# Side-chain swaps in a nanobody against a Flavobacterium GIY-YIG domain-containing protein

Target sequence, possibly a single domain of the protein: MKFYYVYILRCFDGTFYTGITNNVEARLNQHNAGLNPESYTYTRRPVNLEYIQEFTDPAQAIAFEKKFKKWSKAKKEALIKNDFDAIQALAECRNASHSKYKP

Starting nanobody: EVQLLESGGGLVQPGGSLRLSCAASGRTSSIPRTGWFRQAPGKGREFVATITVIFGITYYGDSVKGRFTISRDNSKNTAYLQMNSLRAEDTAVYYCAASDSPRGPFRRESTADYWGQGTQVTVSS

Here is the predicted structure of the unmutated complex.
């Protein structure tokens, strides 16, 4: 059984980076080692792992990463704190086209 | 106090279909993860399927993948298990389970915070 992970890093400047990988520990080390000068995280090191979501279906992981990258900073902060009521409230306020029947 | 109520069980012929429901009550906020486990006579509880509330992420046991579909209606705080192509080995008591933890896989009974009382599914000719 293979696992896939979508993760959130908090950068030194307080911004968030979202990525997908099959090995979070190795990828976090690569970010902090500065192995890719083109990466958003390169100039914003050190970065800290704030959230991981596990998948067994790679198609679900890819779809989740795409949707999650579009989330606001406020929604990502709420997710990190496990504040699902705040996530729902922020979605209802902000995304009418995406939230016709948000609980 | 959170309560989980399963419904939709019954007797069905091999190759048939059933749809189970699990309605949660006792709180207004959604439970982050909901799913089903099953227990055949003389066996331990087996993971069947789970779904997350925030993103609708699904996980399936190998024995049911491709035949069962889990879904959720967040407005009703209810999860559904569509069981197709049923076989004799699917005969079991199906328990709804839920977890307040939003992280990690919900595939082991030890991670469940809430349990329903179970609904019997019997696949017999």
């Amino acid at each position: 059984m293979k696992f896939y992970y979508v993760y959130i890093l908090r950068c030194f400047d307080g911004t968030f980076y979202t990525g997908i990988t099959n090995n979070v520990e190795a990828r976090l080390n690569q970010h902090n080692a500065g192995l890719n000068p083109e990466s958003y995280t390169y100039t914003r090191r050190p970065v800290n792992l704030e959230y991981i979501q596990e998948f067994t279906d790679p198609a679900q992981a890819i779809a989740f990463e795409k949707k999650f990258k579009k989330w606001s900073k406020a929604k990502k902060e709420a997710l990190i704190k496990n504040d699902f009521d705040a996530i729902q409230a922020l979605a209802e306020c902000r995304n009418a086209s995406h939230s016709k029947y948000k609980p | 106090e959170v309560q989980l109520l399963e419904s939709g069980g019954g007797l069905v012929q091999p190759g048939g279909s059933l749809r189970l429901s699990c309605a949660a009550s006792g709180r207004t906020s959604s439970i982050p993860r909901t799913g089903w486990f099953r227990q055949a006579p003389g066996k331990g509880r087996e993971f069947v399927a789970t779904i997350t509330v925030i993103f609708g992420i699904t996980y399936y046991g190998d024995s049911v993948k491709g035949r069962f579909t889990i879904s959720r209606d967040n407005s009703k705080n209810t999860a559904y298990l569509q069981m197709n192509s049923l076989r004799a080995e699917d005969t079991a008591v199906y328990y709804c389970a839920a977890s307040d933890s939003p992280r990690g896989p919900f595939r082991r009974e030890s991670t469940a915070d809430y349990w329903g009382q179970g609904t019997q599914v019997t696949v017999s000719s």

The site considered here comprised target strand residues Y5 and L49 through F55, helical residues F64, F68, L79, I80 and F84, and loop residues M1, F3, T56, W71 and N82. Both chains were numbered sequentially, without an antibody scheme.

Structures and binding outcomes were all computed, and none came from experiment. Each variant was built from and compared with the incumbent, the best design so far, and its swaps were carried forward only if it took the incumbent's place.

## The binding loops

The starting nanobody could not be placed reliably on the target. With P32→L in CDR1 and P105→K in CDR3, predicted affinity fell. Placement remained uncertain, leaving no contacts to explain the decline.

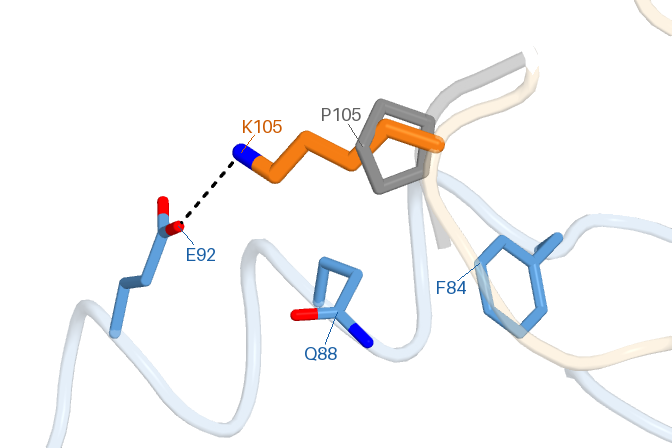
P105→K near target F84, Q88 and E92, with the old binder overlaid on the new pose (old side chain gray, new orange, target residues blue). Only one of the repeated predictions is pictured each time, with dashes for its possible hydrogen bonds; only those that persist from model to model count as bonds in the text.

Combining S29→R, Y59→R and P105→K also lowered predicted affinity. Adding a positive charge to each loop produced no dependable binding mode.

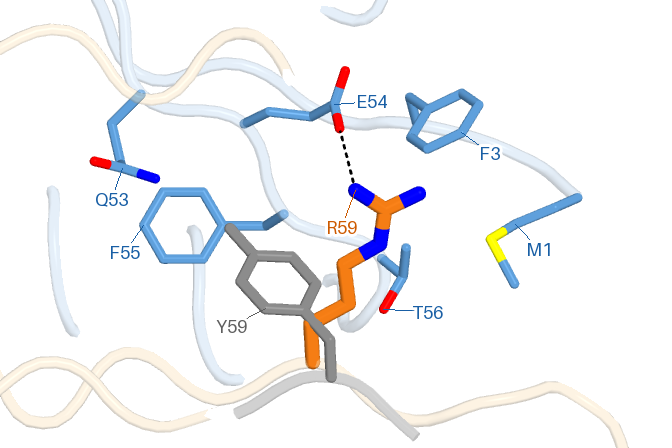
Y59→R with target F3, Q53, E54 and F55.

For T58→I with P102→G, predicted affinity fell again. Neither this variant nor the incumbent was positioned well enough to suggest why.

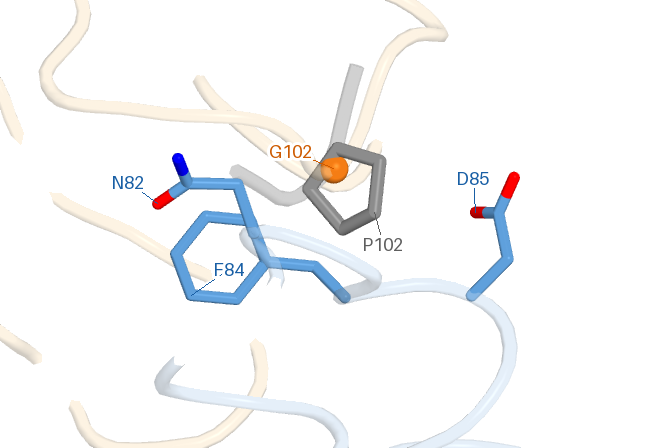
P102→G near target N82, F84 and D85, with the old binder overlaid on the new pose.

T34→M, I54→A and P105→S together raised predicted affinity, giving a new incumbent. A credible complex emerged, in which binder A54 lay against target F84 and binder S105 hydrogen-bonded to target E54. Binder M34 made no consistent target contact. No swap could be credited individually.

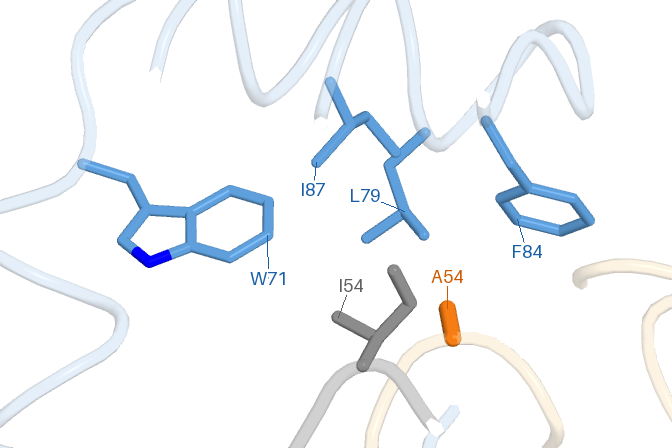
I54→A with target W71, L79, F84 and I87.

## The helical face and adjoining strand

F55→P in CDR2 caused a large fall in predicted affinity. The binder's phenylalanine had nestled among target Y51, F64, W71 and L79, and without it the placement became unreliable. Proline probably could not fill this hydrophobic pocket and may also have distorted the loop.

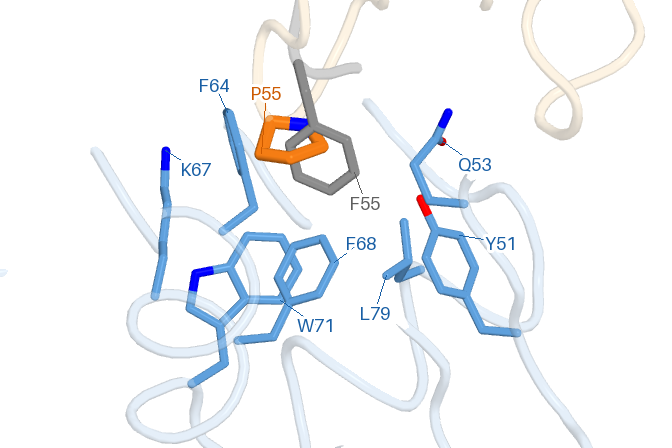
Binder F55→P with target Y51, F64, W71 and L79.

Predicted affinity rose with P102→N, which was carried forward. Asparagine preserved proline's contact with target Y51 and its backbone pairing with target I52, while adding hydrogen bonds to target N82 and the I80 backbone. The amide plausibly satisfied polar groups that proline could not. Elsewhere, binder R107 gained a salt bridge to target E54, although some contacts with target F84 and N82 disappeared.

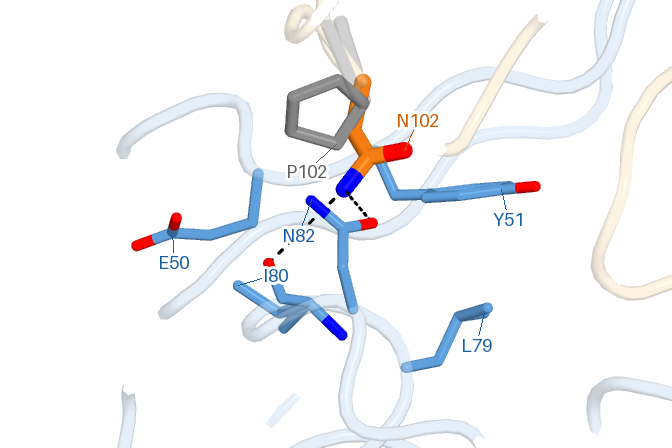
P102→N with target Y51, I80 and N82.

After V53→N, predicted affinity fell sharply. Binder V53 had rested against target F84, whereas the variant had no trustworthy placement. A polar amide was presumably a poor partner for that aromatic ring.

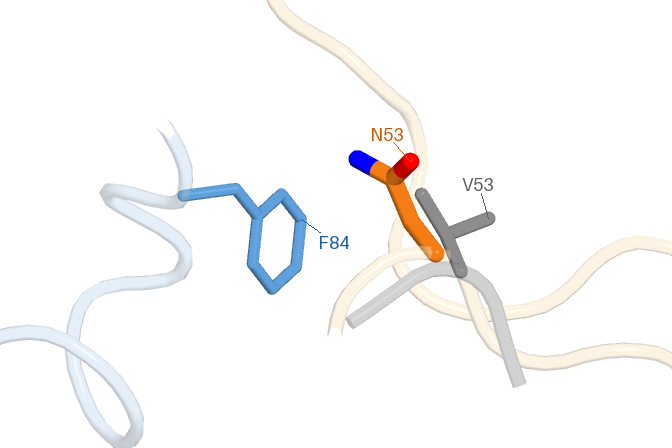
V53→N beside target F84.

Pairing I57→S with N102→T brought a steep fall in predicted affinity, and the complex became uncertain. Binder I57 had covered target Q53, F55 and F64, while binder N102 had bonded to target I80 and N82. Either shorter side chain might have failed to reach its partners.

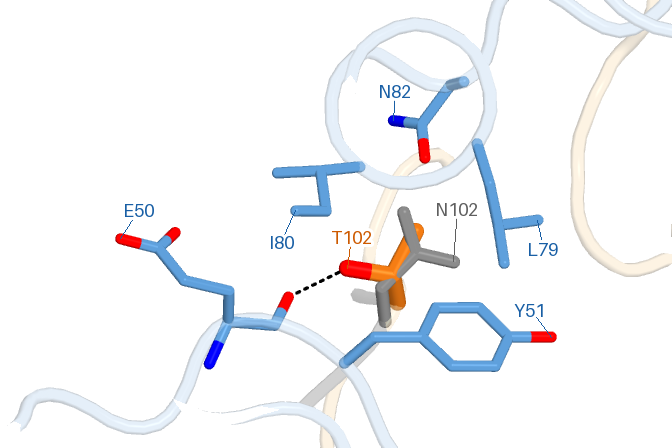
N102→T with target Y51, I80 and N82.

## Along the target strand

T52→N, G104→V and F106→G left predicted affinity essentially unchanged, so the incumbent stayed. Binder N52 kept the hydrogen bond to target Q53 and added one to target Y51, while position 104 still only grazed target I52. Binder F106 had merely brushed target E54, suggesting a dispensable ring. Elsewhere, binder Y59 lost its hold on E54, so gains and losses may have cancelled.

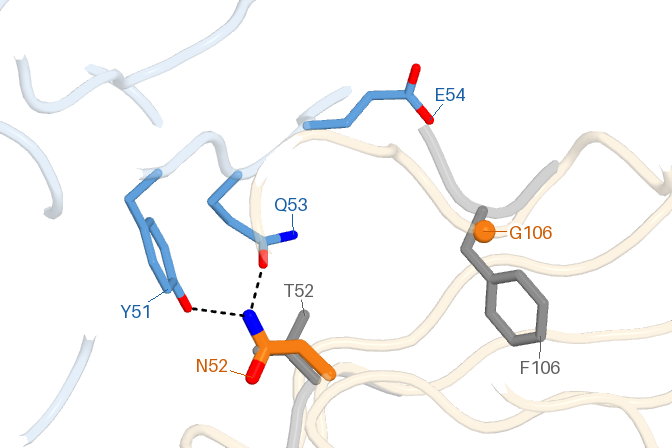
T52→N and F106→G with target Y51, Q53 and E54.

With T52→L alone, predicted affinity fell markedly. Threonine had lain against target Q53 and hydrogen-bonded to it, but the leucine variant could not be placed with confidence. Given the earlier tolerance of asparagine, this position appeared to favor a compact polar side chain.

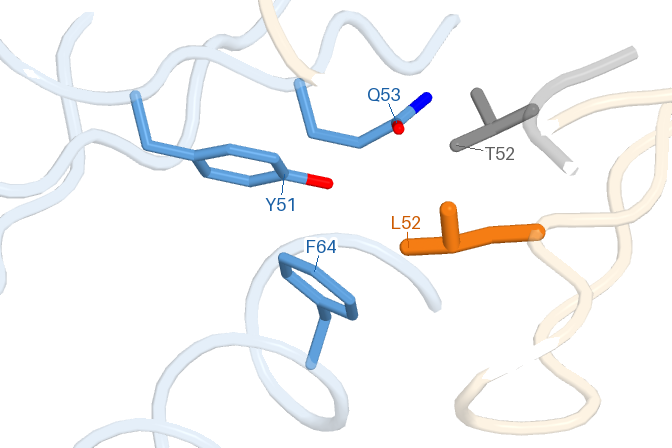
T52→L with target Y51, Q53 and F64.

N102→R lowered predicted affinity. Arginine retained the contacts with target Y51, I52 and I80 and added a salt bridge and hydrogen bond to target E50, but lost the bond to target N82. That loss, or the cost of ordering a long side chain, may have outweighed the additions.

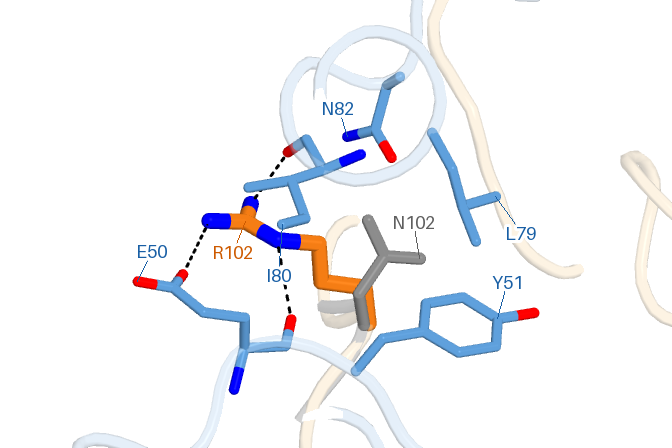
N102→R with target E50, Y51, I80 and N82.

A large fall in predicted affinity followed I57→S with D100→S. Binder S57 gave up target F55 and F64 and scarcely reached Q53, from which binder T52 also disengaged. Position 100 remained marginal to target N82. Lost hydrophobic coverage at position 57 was the likelier cause, although that swap was not isolated.

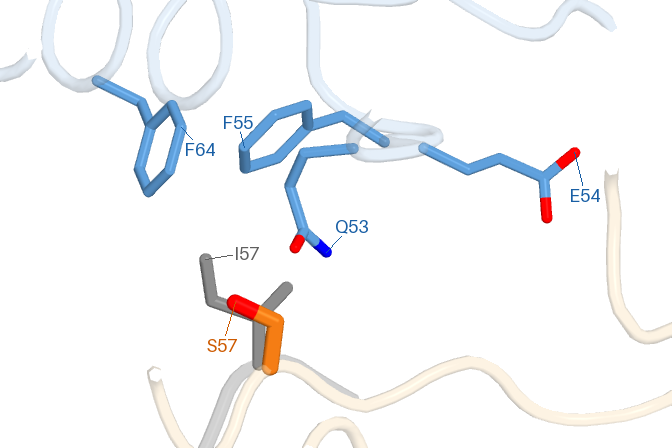
I57→S with target Q53, F55 and F64.

## The rim of the site

R107→L made little difference to predicted affinity and was not retained. Arginine had engaged target F3, Y5 and E54, whereas leucine found no lasting partner. The nanobody shifted, however, and new backbone hydrogen bonds from binder G104 to target Q53 and E54 may have compensated.

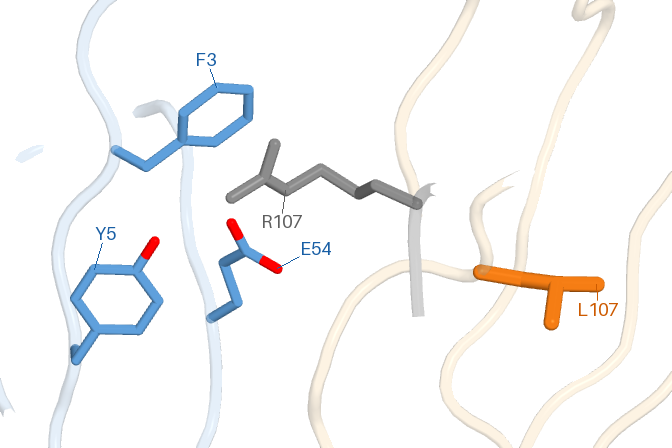
R107→L with target F3, Y5 and E54.

R103→T with G104→V raised predicted affinity, and both swaps entered the incumbent. Threonine lay against target L49 and E50 as arginine had, and valine only skimmed target I52, like glycine. Binder F55 gained target F68, while binder Y59 and D62 lost target E54 and M1, respectively. These contacts did not clearly explain the rise.

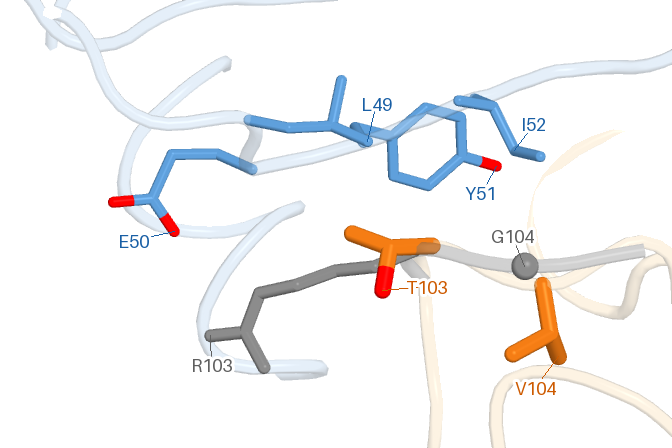
R103→T and G104→V with target L49, E50 and I52.

With P32→V and D100→E, predicted affinity rose, and the variant became the incumbent. Valine kept proline's contact with target N82, whereas glutamate lost aspartate's slight one. The benefit may have been indirect, since target E54 gained a salt bridge from binder R33 and regained binder Y59, though it lost contacts with binder S105 and R107.

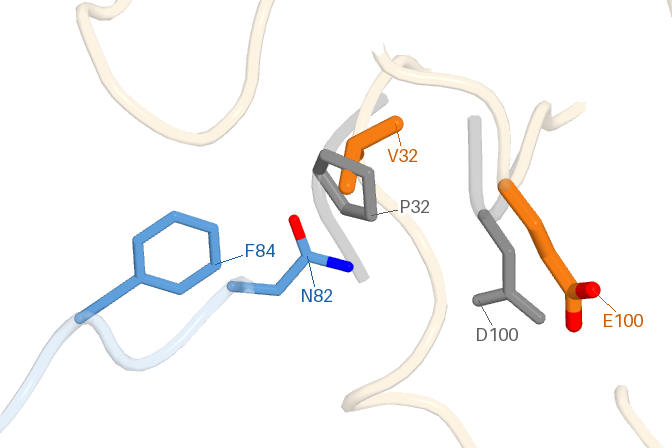
P32→V and D100→E with target N82 and F84.

## The strand and its flanking loops

S30→N, I57→L and N102→M together sent predicted affinity down steeply. Binder positions 30 and 57 kept their partners. Methionine spread across target Y51, L79, I80 and N82 but lacked the hydrogen bond to N82, and binder T52 released target Q53. These polar losses may have mattered, despite new CDR1 backbone bonds to target N82.

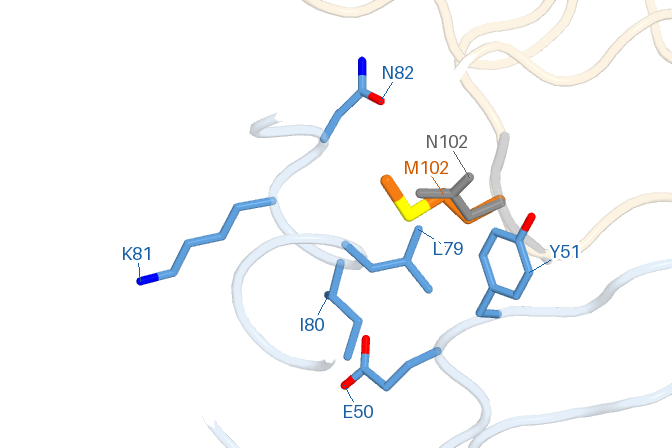
N102→M with target Y51, L79, I80 and N82.

Predicted affinity fell with I31→L and R107→K. Binder position 31 stayed at the fringe of target F84, and lysine kept target F3 while adding a hydrogen bond to target Y5. The decline may instead have reflected losses elsewhere, including the contact between binder F55 and target F68.

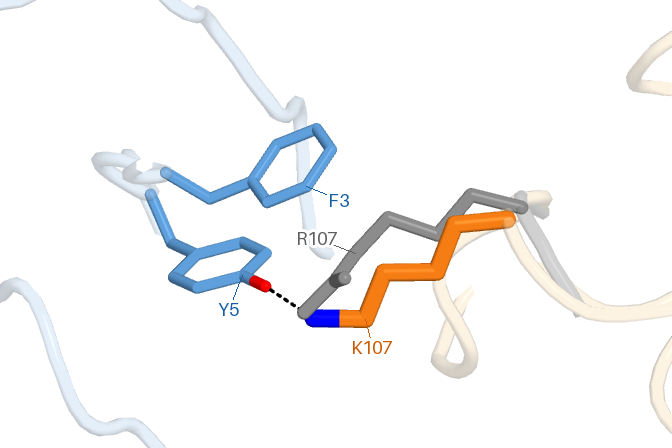
R107→K with target F3 and Y5.

When T52→L accompanied A54→G, predicted affinity fell sharply. Leucine still met target Q53 but could not hydrogen-bond to it, and glycine hardly reached target F84. Binder V53 also lost F84, and binder F55 lost target Y51. The result was consistent with T52→L alone, leaving glycine's share unresolved.

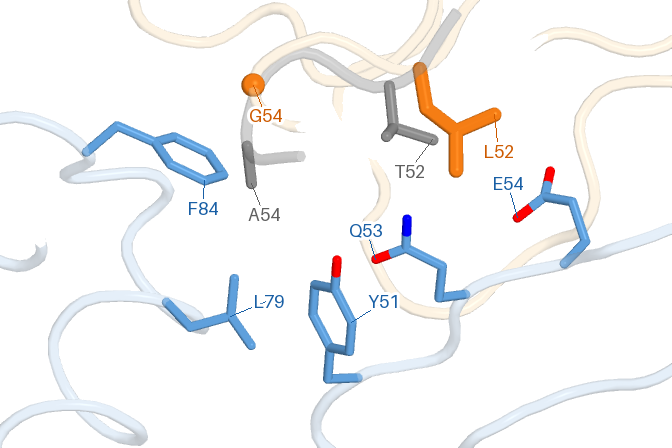
T52→L and A54→G with target Y51, Q53 and F84.

Y59→H with S105→Y produced a large fall in predicted affinity. Histidine exchanged target F3 for target F55, and its hydrogen bond went to the backbone of target E54. Binder Y105 reached target I52 as well as Y5, while binder D62 lost target M1. Losing the aromatic contact with F3 or crowding position 105 could have been responsible.

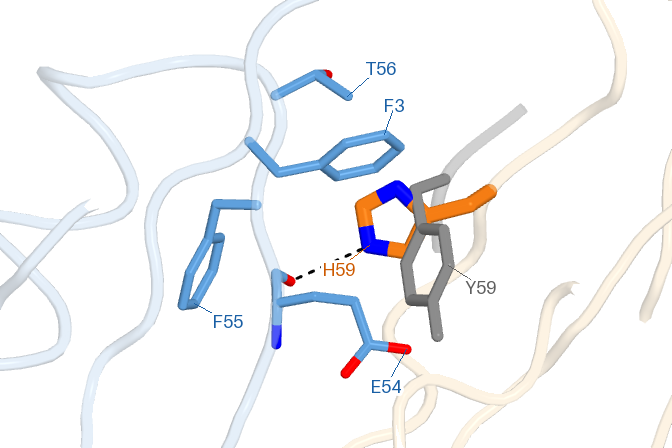
Y59→H with target F3, E54 and F55.

## The whole interface

The best design was the incumbent established by P32→V and D100→E, which also carried T34→M, I54→A, P102→N, R103→T, G104→V and P105→S. Its interface was confidently modelled, and its predicted affinity stood far above that of the start.

Final nanobody: EVQLLESGGGLVQPGGSLRLSCAASGRTSSIVRMGWFRQAPGKGREFVATITVAFGITYYGDSVKGRFTISRDNSKNTAYLQMNSLRAEDTAVYYCAASESNTVSFRRESTADYWGQGTQVTVSS

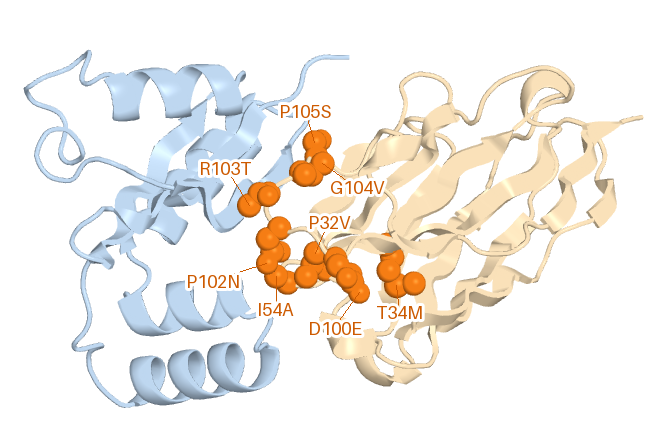
The final complex, with the target pale blue, the binder pale orange and side chains differing from the start as orange spheres.

The predictions favored a hydrophobic CDR2 tip: an aromatic binder F55 among target Y51, F64, F68, W71 and L79, an aliphatic I57 over target F55 and F64, and small nonpolar V53 and A54 against target F84. Beside it, they favored polar side chains, with binder T52 bonding to target Q53, and binder R33 and Y59 to target E54. Asparagine was preferred at binder position 102, where it combined backbone pairing to target I52 with a hydrogen bond to target N82. The side chains at binder positions 106 and 107 appeared more dispensable.

The predictions argued against proline at binder position 55, a polar residue at 53 and leucine at 52, and, from combined swaps only, against serine at 57. Longer side chains at 102 were also disfavored, as those variants touched more of the target yet fell in predicted affinity.